# A minibinder for ATP synthase subunit delta, step by step

The target is ATP synthase subunit delta from an unclassified member of the Acidobacteriota, possibly just one domain of it.

Target sequence: MSLALARRYARALADIIFAAKLPPAKQQAEVQHSKQQLTDFAAVLRQHAALRNILASPAVSREEKRALLERLRKLLGWSELTRNFLGVLLDHRRLDLLDAVLAAFDREVYARLGIVPVEITTAFTLNTGQKKLLEERLATLAGAQVELRYREDAAILAGGVARMGSTIYDGSLRARLRRLQQQLTTESR

Starting binder, 63 residues: MSLEVLKKGFKNEEEFKKFEKKDEKYEKNKGINLKVILVLLYEVLGGDEEKFIKIIKKIKKDF

Here is the predicted structure of the unmutated complex.
């Protein structure tokens, strides 16, 4: 239930950012700027139980809570977009979802930019050349940019990469990744 | 940060420091600390001392 709601907020934020139709470099910068500002506020909330209690207290009016948020905006240098988005979460009493919203926003942004996140698990540490080769091959297979995250798991059997697991939002992409997994396992011989 | 604002919600500086330690679990950001949060609260309340003290007492109970 709360994951679905966090997804809706994350989609709304992405919709606003992508509606501006900025050049790719500027769009990525705007995404990172907004993400950083929301992450910073999430950290402030985690660090200060007093702030969380103030924002949740019925003794503080909605207007006073929004004024406090505006003062924090000026102090932290937030954009108008960040202020407005946090104001929506505050008004709906959804600030507790902020961490989940940020995670869903990352996934939404990856989808819109055509970046496929891939988690690579190996029994051994890959060197820089192996990582570059893998990235190039996965990007060619996926027909899209990839962002690789590496893990080592000694429980993986000999013979190289056991699984190149990621959640694929497009079913046709899953089939392509499965074929590459098979190819990489064969080539590790 | 004005000690006058802090005195409105706390008996003395020692009480404030104990509350501050409980409030901050991690190394604080230099730009945001409990003193800043409480001063901003007081200002958005329009300097309403009674309301400020009431809110401080309520959040102290939740600790």
């Amino acid at each position: 239930m709360s994951l679905a709601l966090a997804r809706r907020y994350a989609r709304a934020l992405a919709d606003i950012i992508f509606a501006a139709k900025l050049p790719p470099a500027k769009q990525q910068a705007e995404v990172q700027h907004s993400k950083q500002q929301l992450t910073d506020f999430a950290a402030v909330l985690r660090q200060h139980a007093a702030l969380r209690n103030i924002l949740a207290s019925p003794a503080v009016s909605r207007e006073e809570k929004r004024a406090l948020l505006e003062r924090l905006r000026k102090l932290l240098g937030w954009s108008e977009l960040t202020r407005n988005f946090l104001g929506v979460l505050l008004d709906h009493r959804r600030l507790d979802l902020l961490d989940a919203v940020l995670a869903a926003f990352d996934r939404e942004v990856y989808a819109r930019l055509g970046i496929v996140p891939v988690e690579i698990t190996t029994a051994f540490t890959l060197n820089t050349g192996q990582k570059k080769l893998l990235e190039e091959r996965l990007a060619t297979l996926a027909g899209a940019q990839v962002e690789l995250r590496y893990r080592e798991d000694a429980a993986i059997l000999a013979g190289g990469v056991a699984r190149m697991g990621s959640t694929i939002y497009d079913g046709s992409l899953r089939a392509r990744l499965r074929r590459l997994q098979q190819q990489l396992t064969t080539e590790s011989r | 940060m004005s000690l006058e604002v802090l005195k409105k919600g706390f008996k003395n500086e020692e009480e404030f420091k104990k509350f501050e330690k409980k409030d901050e679990k991690y190394e604080k950001n230099k730009g945001i600390n409990l003193k800043v949060i409480l001063v901003l609260l007081y200002e958005v309340l329009g300097g309403d001392e009674e309301k400020f003290i009431k809110i401080i007492k309520k959040i102290k109970k939740d600790f």

The site is mostly helical. Nonpolar target residues, including Val44, Ala50, Leu51, Ile54, Leu68 and Leu72, lie among polar Gln47, His48 and Asn53 and charged Glu64 and Arg71. All structures and outcomes here are computed, not measured. Each step mutates the best design so far, initially the starting binder.

## Step 1: Position 23

Q: Is the variant with aspartate 23 to valine predicted to bind worse than the best design so far?

A: Yes, far worse. Asp23, in the binder's second helix, hydrogen-bonds to target His48 and to the backbone of Ala49 and Ala50. The valine variant cannot be placed reliably on the target, probably because it lacks the carboxylate that makes those bonds.

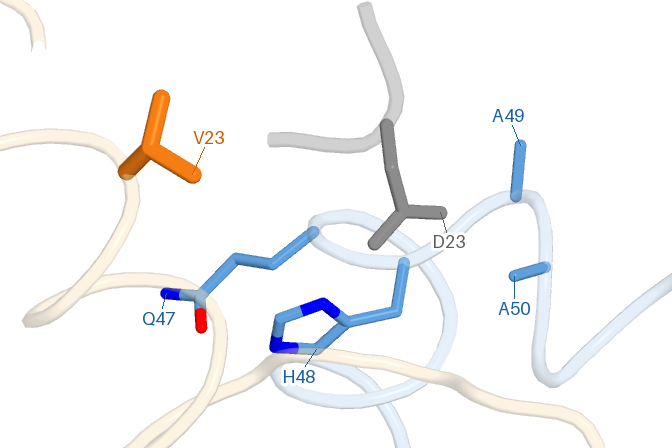
Aspartate 23 to valine, overlaid on the earlier pose near target Gln47, His48, Ala49 and Ala50, with the old side chain gray, the new one orange and target residues blue. Here and below, any dashes link polar atoms that lie close in one sampled model; the text goes by what most predictions agree on, which may be fewer bonds.

## Step 2: Positions 23, 43 and 44

Q: Do aspartate 23 to leucine, glutamate 43 to arginine and valine 44 to threonine make a tighter or a looser predicted binder?

A: Looser. Leu23 finds no consistent contact. In the binder's third helix, Arg43 still touches target Arg71, but like charges replace a salt bridge. Thr44 keeps valine's contacts with target Ala67 and Leu68, touches Glu64 and hydrogen-bonds to Arg71. The lost polar bonds may outweigh the new ones, though no single mutation can be blamed.

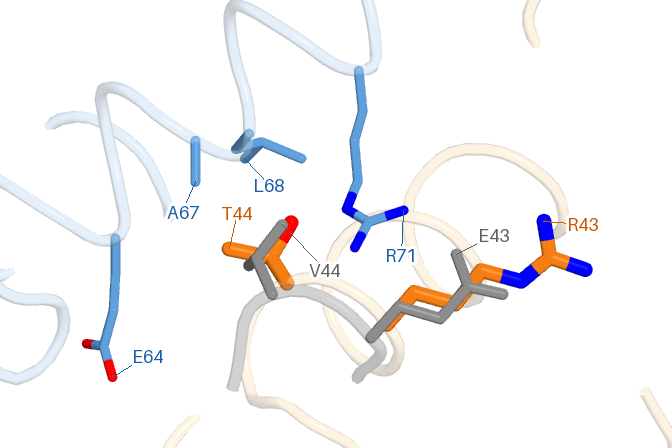
Valine 44 to threonine and glutamate 43 to arginine, with target Glu64, Ala67, Leu68 and Arg71.

## Step 3: Positions 33 and 51

Q: Do asparagine 33 to serine and lysine 51 to arginine improve predicted affinity?

A: Yes, and both are carried forward. Binder loop position 33 only grazes target His48, before and after. In the fourth helix, Arg51 retains lysine's salt bridge to target Glu64 and adds a hydrogen bond to the backbone of Ala59. Arginine's broad charged tip may help by serving both partners, but it is not tested alone. Elsewhere, binder Leu34 gains contact with target His48 and Ala50, while binder Asp23 loses its bond to His48.

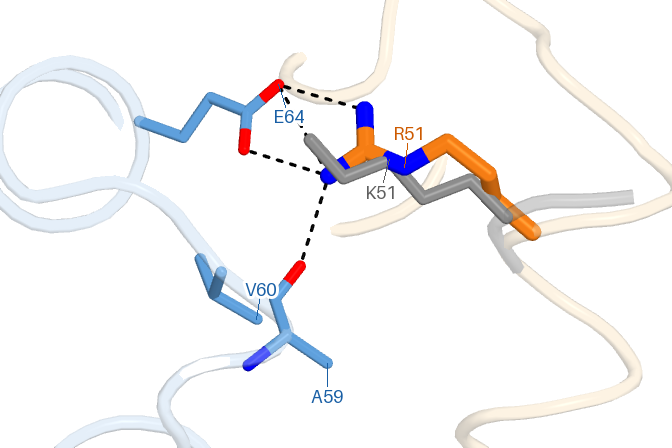
Lysine 51 to arginine, with target Ala59, Val60 and Glu64.

## Step 4: Positions 41, 45 and 55

Q: With leucine 41 to glutamine, leucine 45 to phenylalanine and isoleucine 55 to leucine, is predicted binding worse?

A: Yes, much worse, with no dependable pose. Binder Leu41, in the third helix, rests against target Ile54, a nonpolar partner that probably suits glutamine poorly. Binder Leu45 and Ile55 hardly reach the target, so any harm there might involve the binder's own packing.

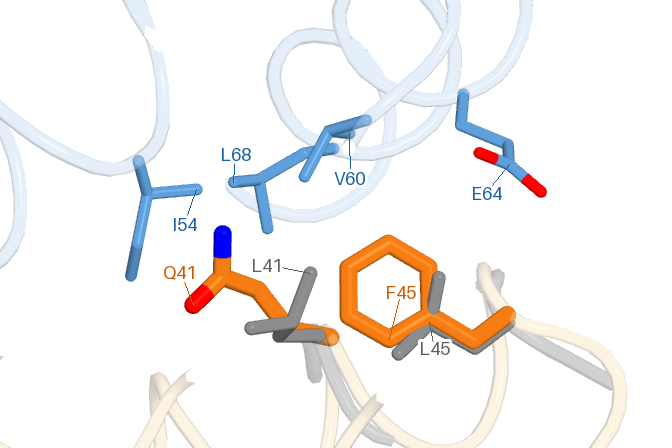
Leucine 41 to glutamine and leucine 45 to phenylalanine, overlaid on the earlier pose near target Ile54, Val60, Glu64 and Leu68.

## Step 5: Positions 45 and 55

Q: Is the modelled binding tighter or looser after leucine 45 to valine and isoleucine 55 to threonine?

A: Far looser, and the binder's placement becomes uncertain. Binder Leu45 merely brushes target Glu64, as Ile55 does Ala59 and Val60. Such faint contacts do not explain the drop.

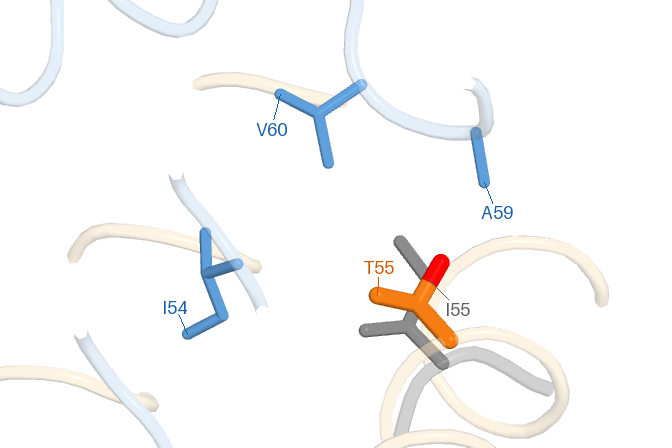
Isoleucine 55 to threonine, with target Ile54, Ala59 and Val60.

## Step 6: Position 40

Q: Does leucine 40 to glutamate give better predicted affinity than the best design so far?

A: No, about equal, and leucine stays. Leu40, in the binder's third helix, lies against target Arg71 and Leu72. Glutamate gives up Leu72 and forms a salt bridge with Arg71, while binder Glu43 loses its own. Arg71 seems to swap partners with little net gain.

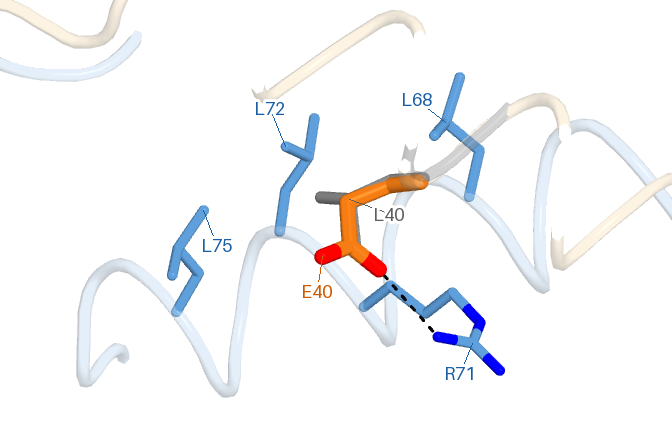
Leucine 40 to glutamate, with target Leu68, Arg71, Leu72 and Leu75.

## Step 7: Positions 34 and 44

Q: Is the variant with leucine 34 to asparagine and valine 44 to lysine expected to bind worse?

A: Yes, by a wide margin, and no convincing complex emerges. In the binder's third helix, Leu34 covers target His48 and Ala50, and Val44 meets Glu64, Ala67 and Leu68. Both mutations put polar groups against partly nonpolar surface, so either could be responsible.

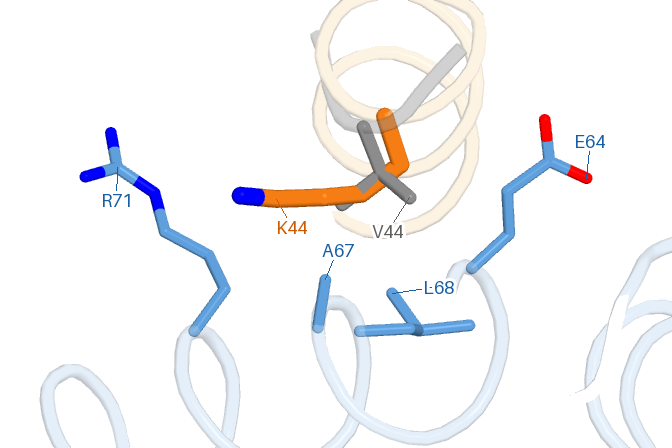
Valine 44 to lysine, with target Glu64, Ala67, Leu68 and Arg71.

## Step 8: Positions 26, 38 and 40

Q: Do tyrosine 26 to phenylalanine, leucine 38 to isoleucine and leucine 40 to valine tighten or loosen predicted binding?

A: They loosen it greatly, leaving no trustworthy pose. Binder Tyr26 lies against target Gln47 and His48, Leu38 skims Ile54, and Leu40 meets Arg71 and Leu72. Isoleucine and valine branch close to the backbone and favor helices less than leucine, which might unsettle the third helix. The cause is not isolated.

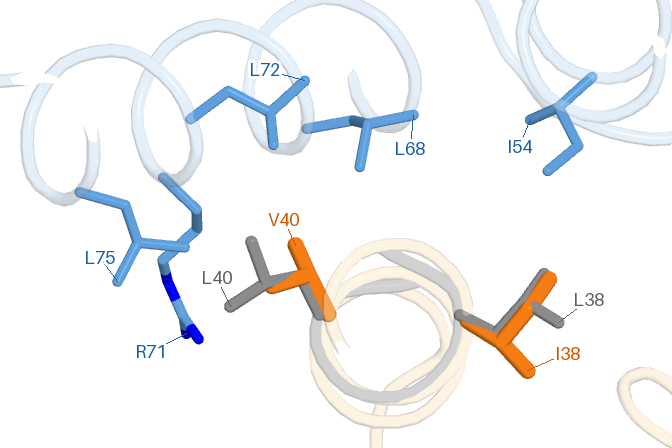
Leucine 40 to valine and leucine 38 to isoleucine, with target Ile54, Leu68, Arg71, Leu72 and Leu75.

## Step 9: Position 30

Q: Does lysine 30 to alanine raise predicted affinity?

A: Yes, and this becomes the best design so far. Lys30, in the binder's second helix, has no lasting target contact. Alanine nestles against target Val44 and Gln47, and neighboring binder Asn29 now reaches Gln47 too. A small methyl group probably lets the helix sit closer than a long, charged side chain does.

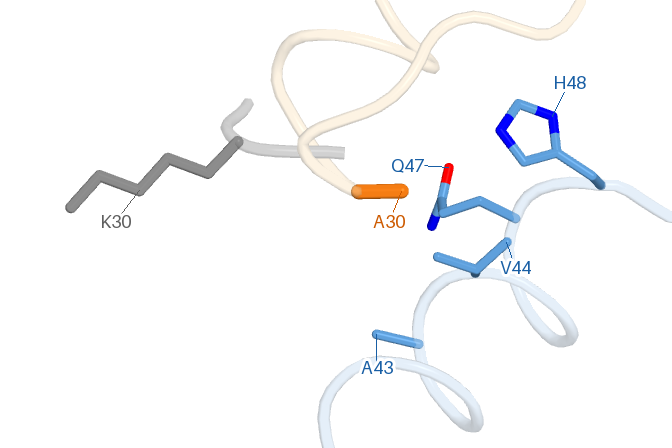
Lysine 30 to alanine, with the old binder overlaid on the new pose near target Ala43, Val44, Gln47 and His48.

## Step 10: Positions 37 and 63

Q: Is predicted binding worse with isoleucine 37 to leucine and phenylalanine 63 to leucine?

A: Yes, worse. In the binder's third helix, Leu37 keeps isoleucine's contacts with target His48 and Leu51 and adds Leu72. At the binder's end, Leu63 scarcely reaches target Ala50, which phenylalanine covers. Binder Asn29 also loses target Gln47, and Ala30 loses Val44, suggesting that one added contact cannot offset a poorer fit elsewhere.

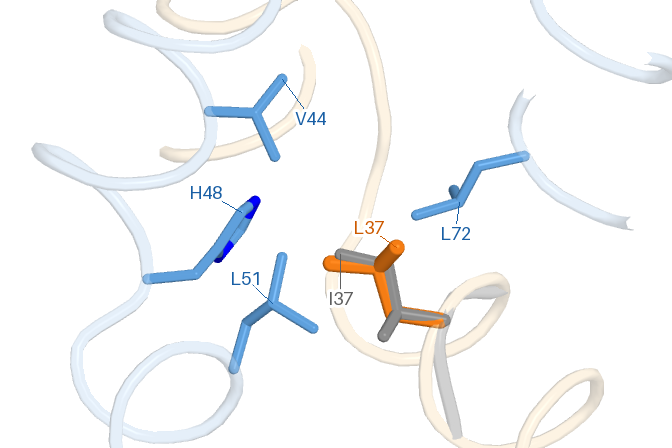
Isoleucine 37 to leucine, with target Val44, His48, Leu51 and Leu72.

## Step 11: Positions 26 and 45

Q: Do tyrosine 26 to isoleucine and leucine 45 to valine give a tighter or a looser binder in the model?

A: Much looser. In the binder's second helix, Ile26 keeps tyrosine's contact with target His48 and adds Gln47, while Val45 remains marginal at Glu64. Binder Asn29 loses target Gln47, and binder Asp62 loses Ala50. These modest shifts do not explain so large a fall, though Val45 also appears in step 5.

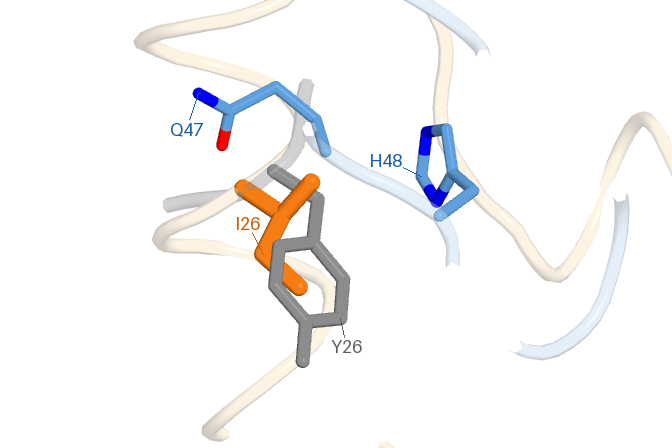
Tyrosine 26 to isoleucine, with target Gln47 and His48.

## Step 12: Positions 37, 43 and 45

Q: Do isoleucine 37 to glycine, glutamate 43 to lysine and leucine 45 to alanine improve predicted affinity?

A: No, it is far poorer, and the pose is unresolved. Glycine removes the side chain that meets target His48 and Leu51, lysine reverses the charge paired with target Arg71, and alanine shortens binder Leu45. All three lie in the third helix, and any could contribute.

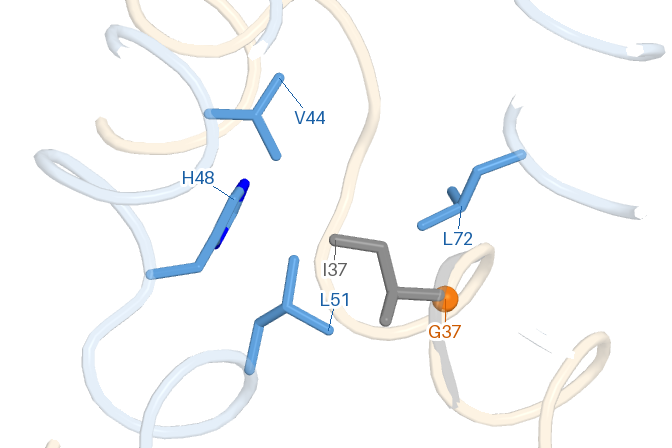
Isoleucine 37 to glycine, overlaid on the earlier pose near target Val44, His48, Leu51 and Leu72.

## Step 13: Positions 30, 32 and 34

Q: Is the variant with alanine 30 to aspartate, isoleucine 32 to tyrosine and leucine 34 to phenylalanine predicted to bind worse?

A: Yes, far worse, without a credible pose. Binder loop residue Ile32 sits against target Val44 and Leu75, its backbone hydrogen-bonding to His48, and binder Leu34 covers His48 and Ala50. Two aromatic rings may crowd this region, while Asp30 would bring a charge up to nonpolar target Val44.

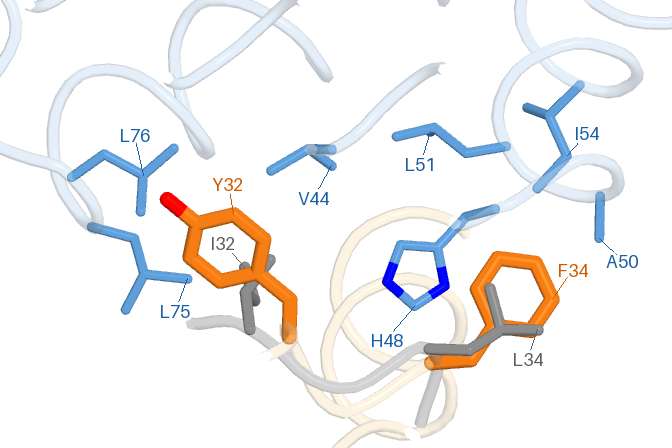
Isoleucine 32 to tyrosine and leucine 34 to phenylalanine, with target Val44, His48, Ala50, Leu51, Ile54, Leu75 and Leu76.

## Step 14: Positions 23 and 29

Q: After aspartate 23 to asparagine and asparagine 29 to serine, is predicted binding tighter or looser?

A: Much looser. Binder Asn29 hydrogen-bonds to target Gln47, which the shorter serine hardly reaches. Binder Asp23 by now only grazes His48, and Asn23 has no regular contact. The shorter reach at 29 may matter, as may the lost charge at 23.

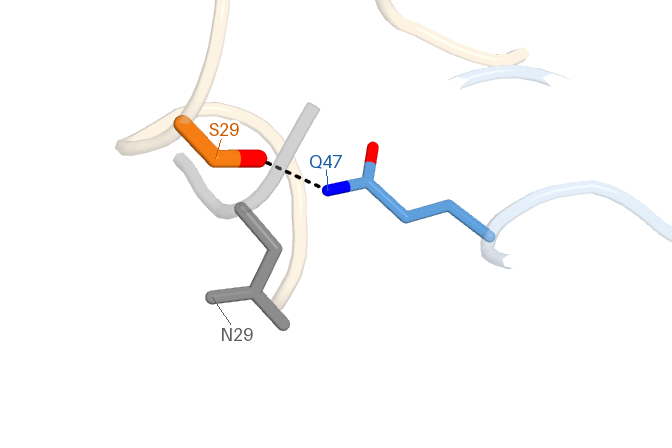
Asparagine 29 to serine, with target Gln47.

## Step 15: Positions 26, 29 and 59

Q: Do tyrosine 26 to lysine, asparagine 29 to lysine and isoleucine 59 to asparagine give better predicted affinity?

A: Yes, and all three are kept. Binder Lys26 spans target Gln47 and His48, where tyrosine meets only His48. Lys29 rests against Gln47 without asparagine's hydrogen bond, so that bond appears dispensable. In the fourth helix, Asn59 only brushes target Asn53 and Ile54, while binder Ile55 takes over Ile59's contact with Ile54. Long, flexible lysines may suit this polar edge, but the gain belongs to the trio.

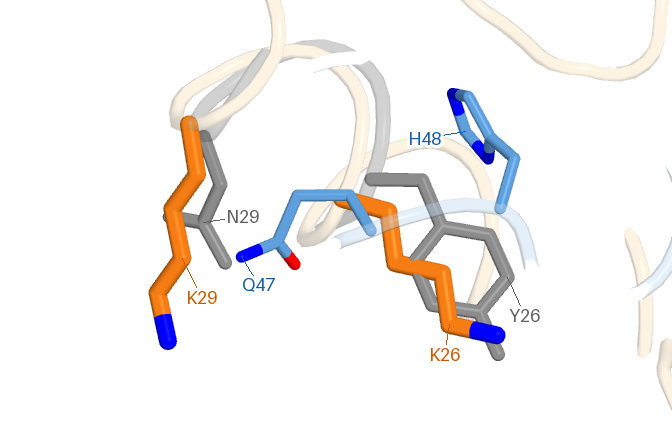
Tyrosine 26 to lysine and asparagine 29 to lysine, with target Gln47 and His48.

## Step 16: Positions 43 and 51

Q: Is predicted binding worse after glutamate 43 to serine and arginine 51 to alanine?

A: Yes, worse. Binder Ser43 offers target Arg71 a hydrogen bond in place of a salt bridge. Binder Ala51 loses both the salt bridge to target Glu64 and the bond to Ala59's backbone. Removing two charge pairs is the likely cause.

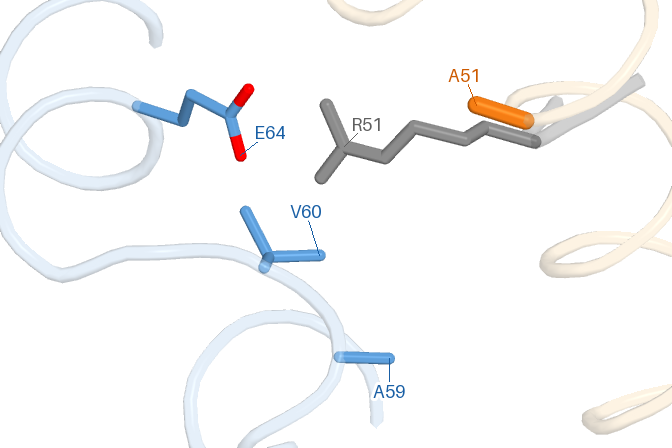
Arginine 51 to alanine, with target Ala59, Val60 and Glu64.

## What this target wants

The best design overall comes from step 15 and includes the mutations from steps 3 and 9. It has a confidently modelled interface and is predicted to bind far better than the starting binder.

Final sequence: MSLEVLKKGFKNEEEFKKFEKKDEKKEKKAGISLKVILVLLYEVLGGDEERFIKIIKKNKKDF

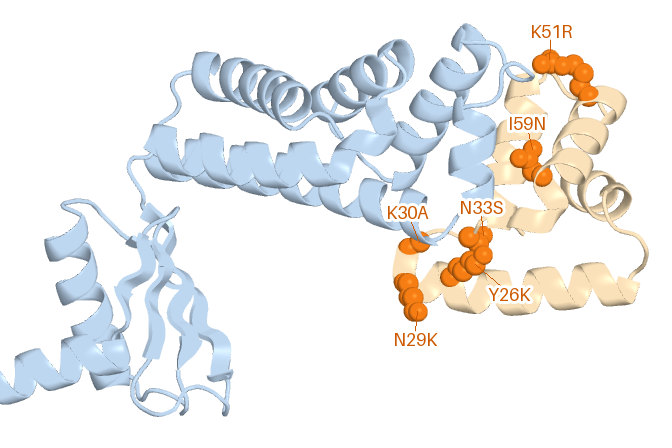
The final complex, with the target pale blue, the binder pale orange and side chains that differ from the start as orange spheres.

The predictions favor a nonpolar center. Binder Ile32 meets target Val44, Leu75 and Leu76, and binder Leu34 covers His48 and Ala50. Binder Ile37 meets target Leu51, Leu41 and Ile55 meet Ile54, Val44 meets Ala67 and Leu68, and Phe63 meets Ala50. Position 40 accepts leucine or glutamate beside target Arg71.

Around this center, they favor complementary charges: binder Glu43 for target Arg71, and binder Arg51 for target Glu64. Near target Gln47, they prefer a small alanine at binder position 30, with lysines at 26 and 29 succeeding alongside Asn59. Binder Asp62 adds a hydrogen bond to target Asn53.

They disfavor replacing binder Asp23 or Leu45, despite their limited final contact, as well as removing the charge pairs or adding aromatic bulk at 32 and 34. Polar side chains at 34, 41 and 44 also fare poorly. Apart from Asp23, these warnings rest on combined mutations, so the share of each remains uncertain.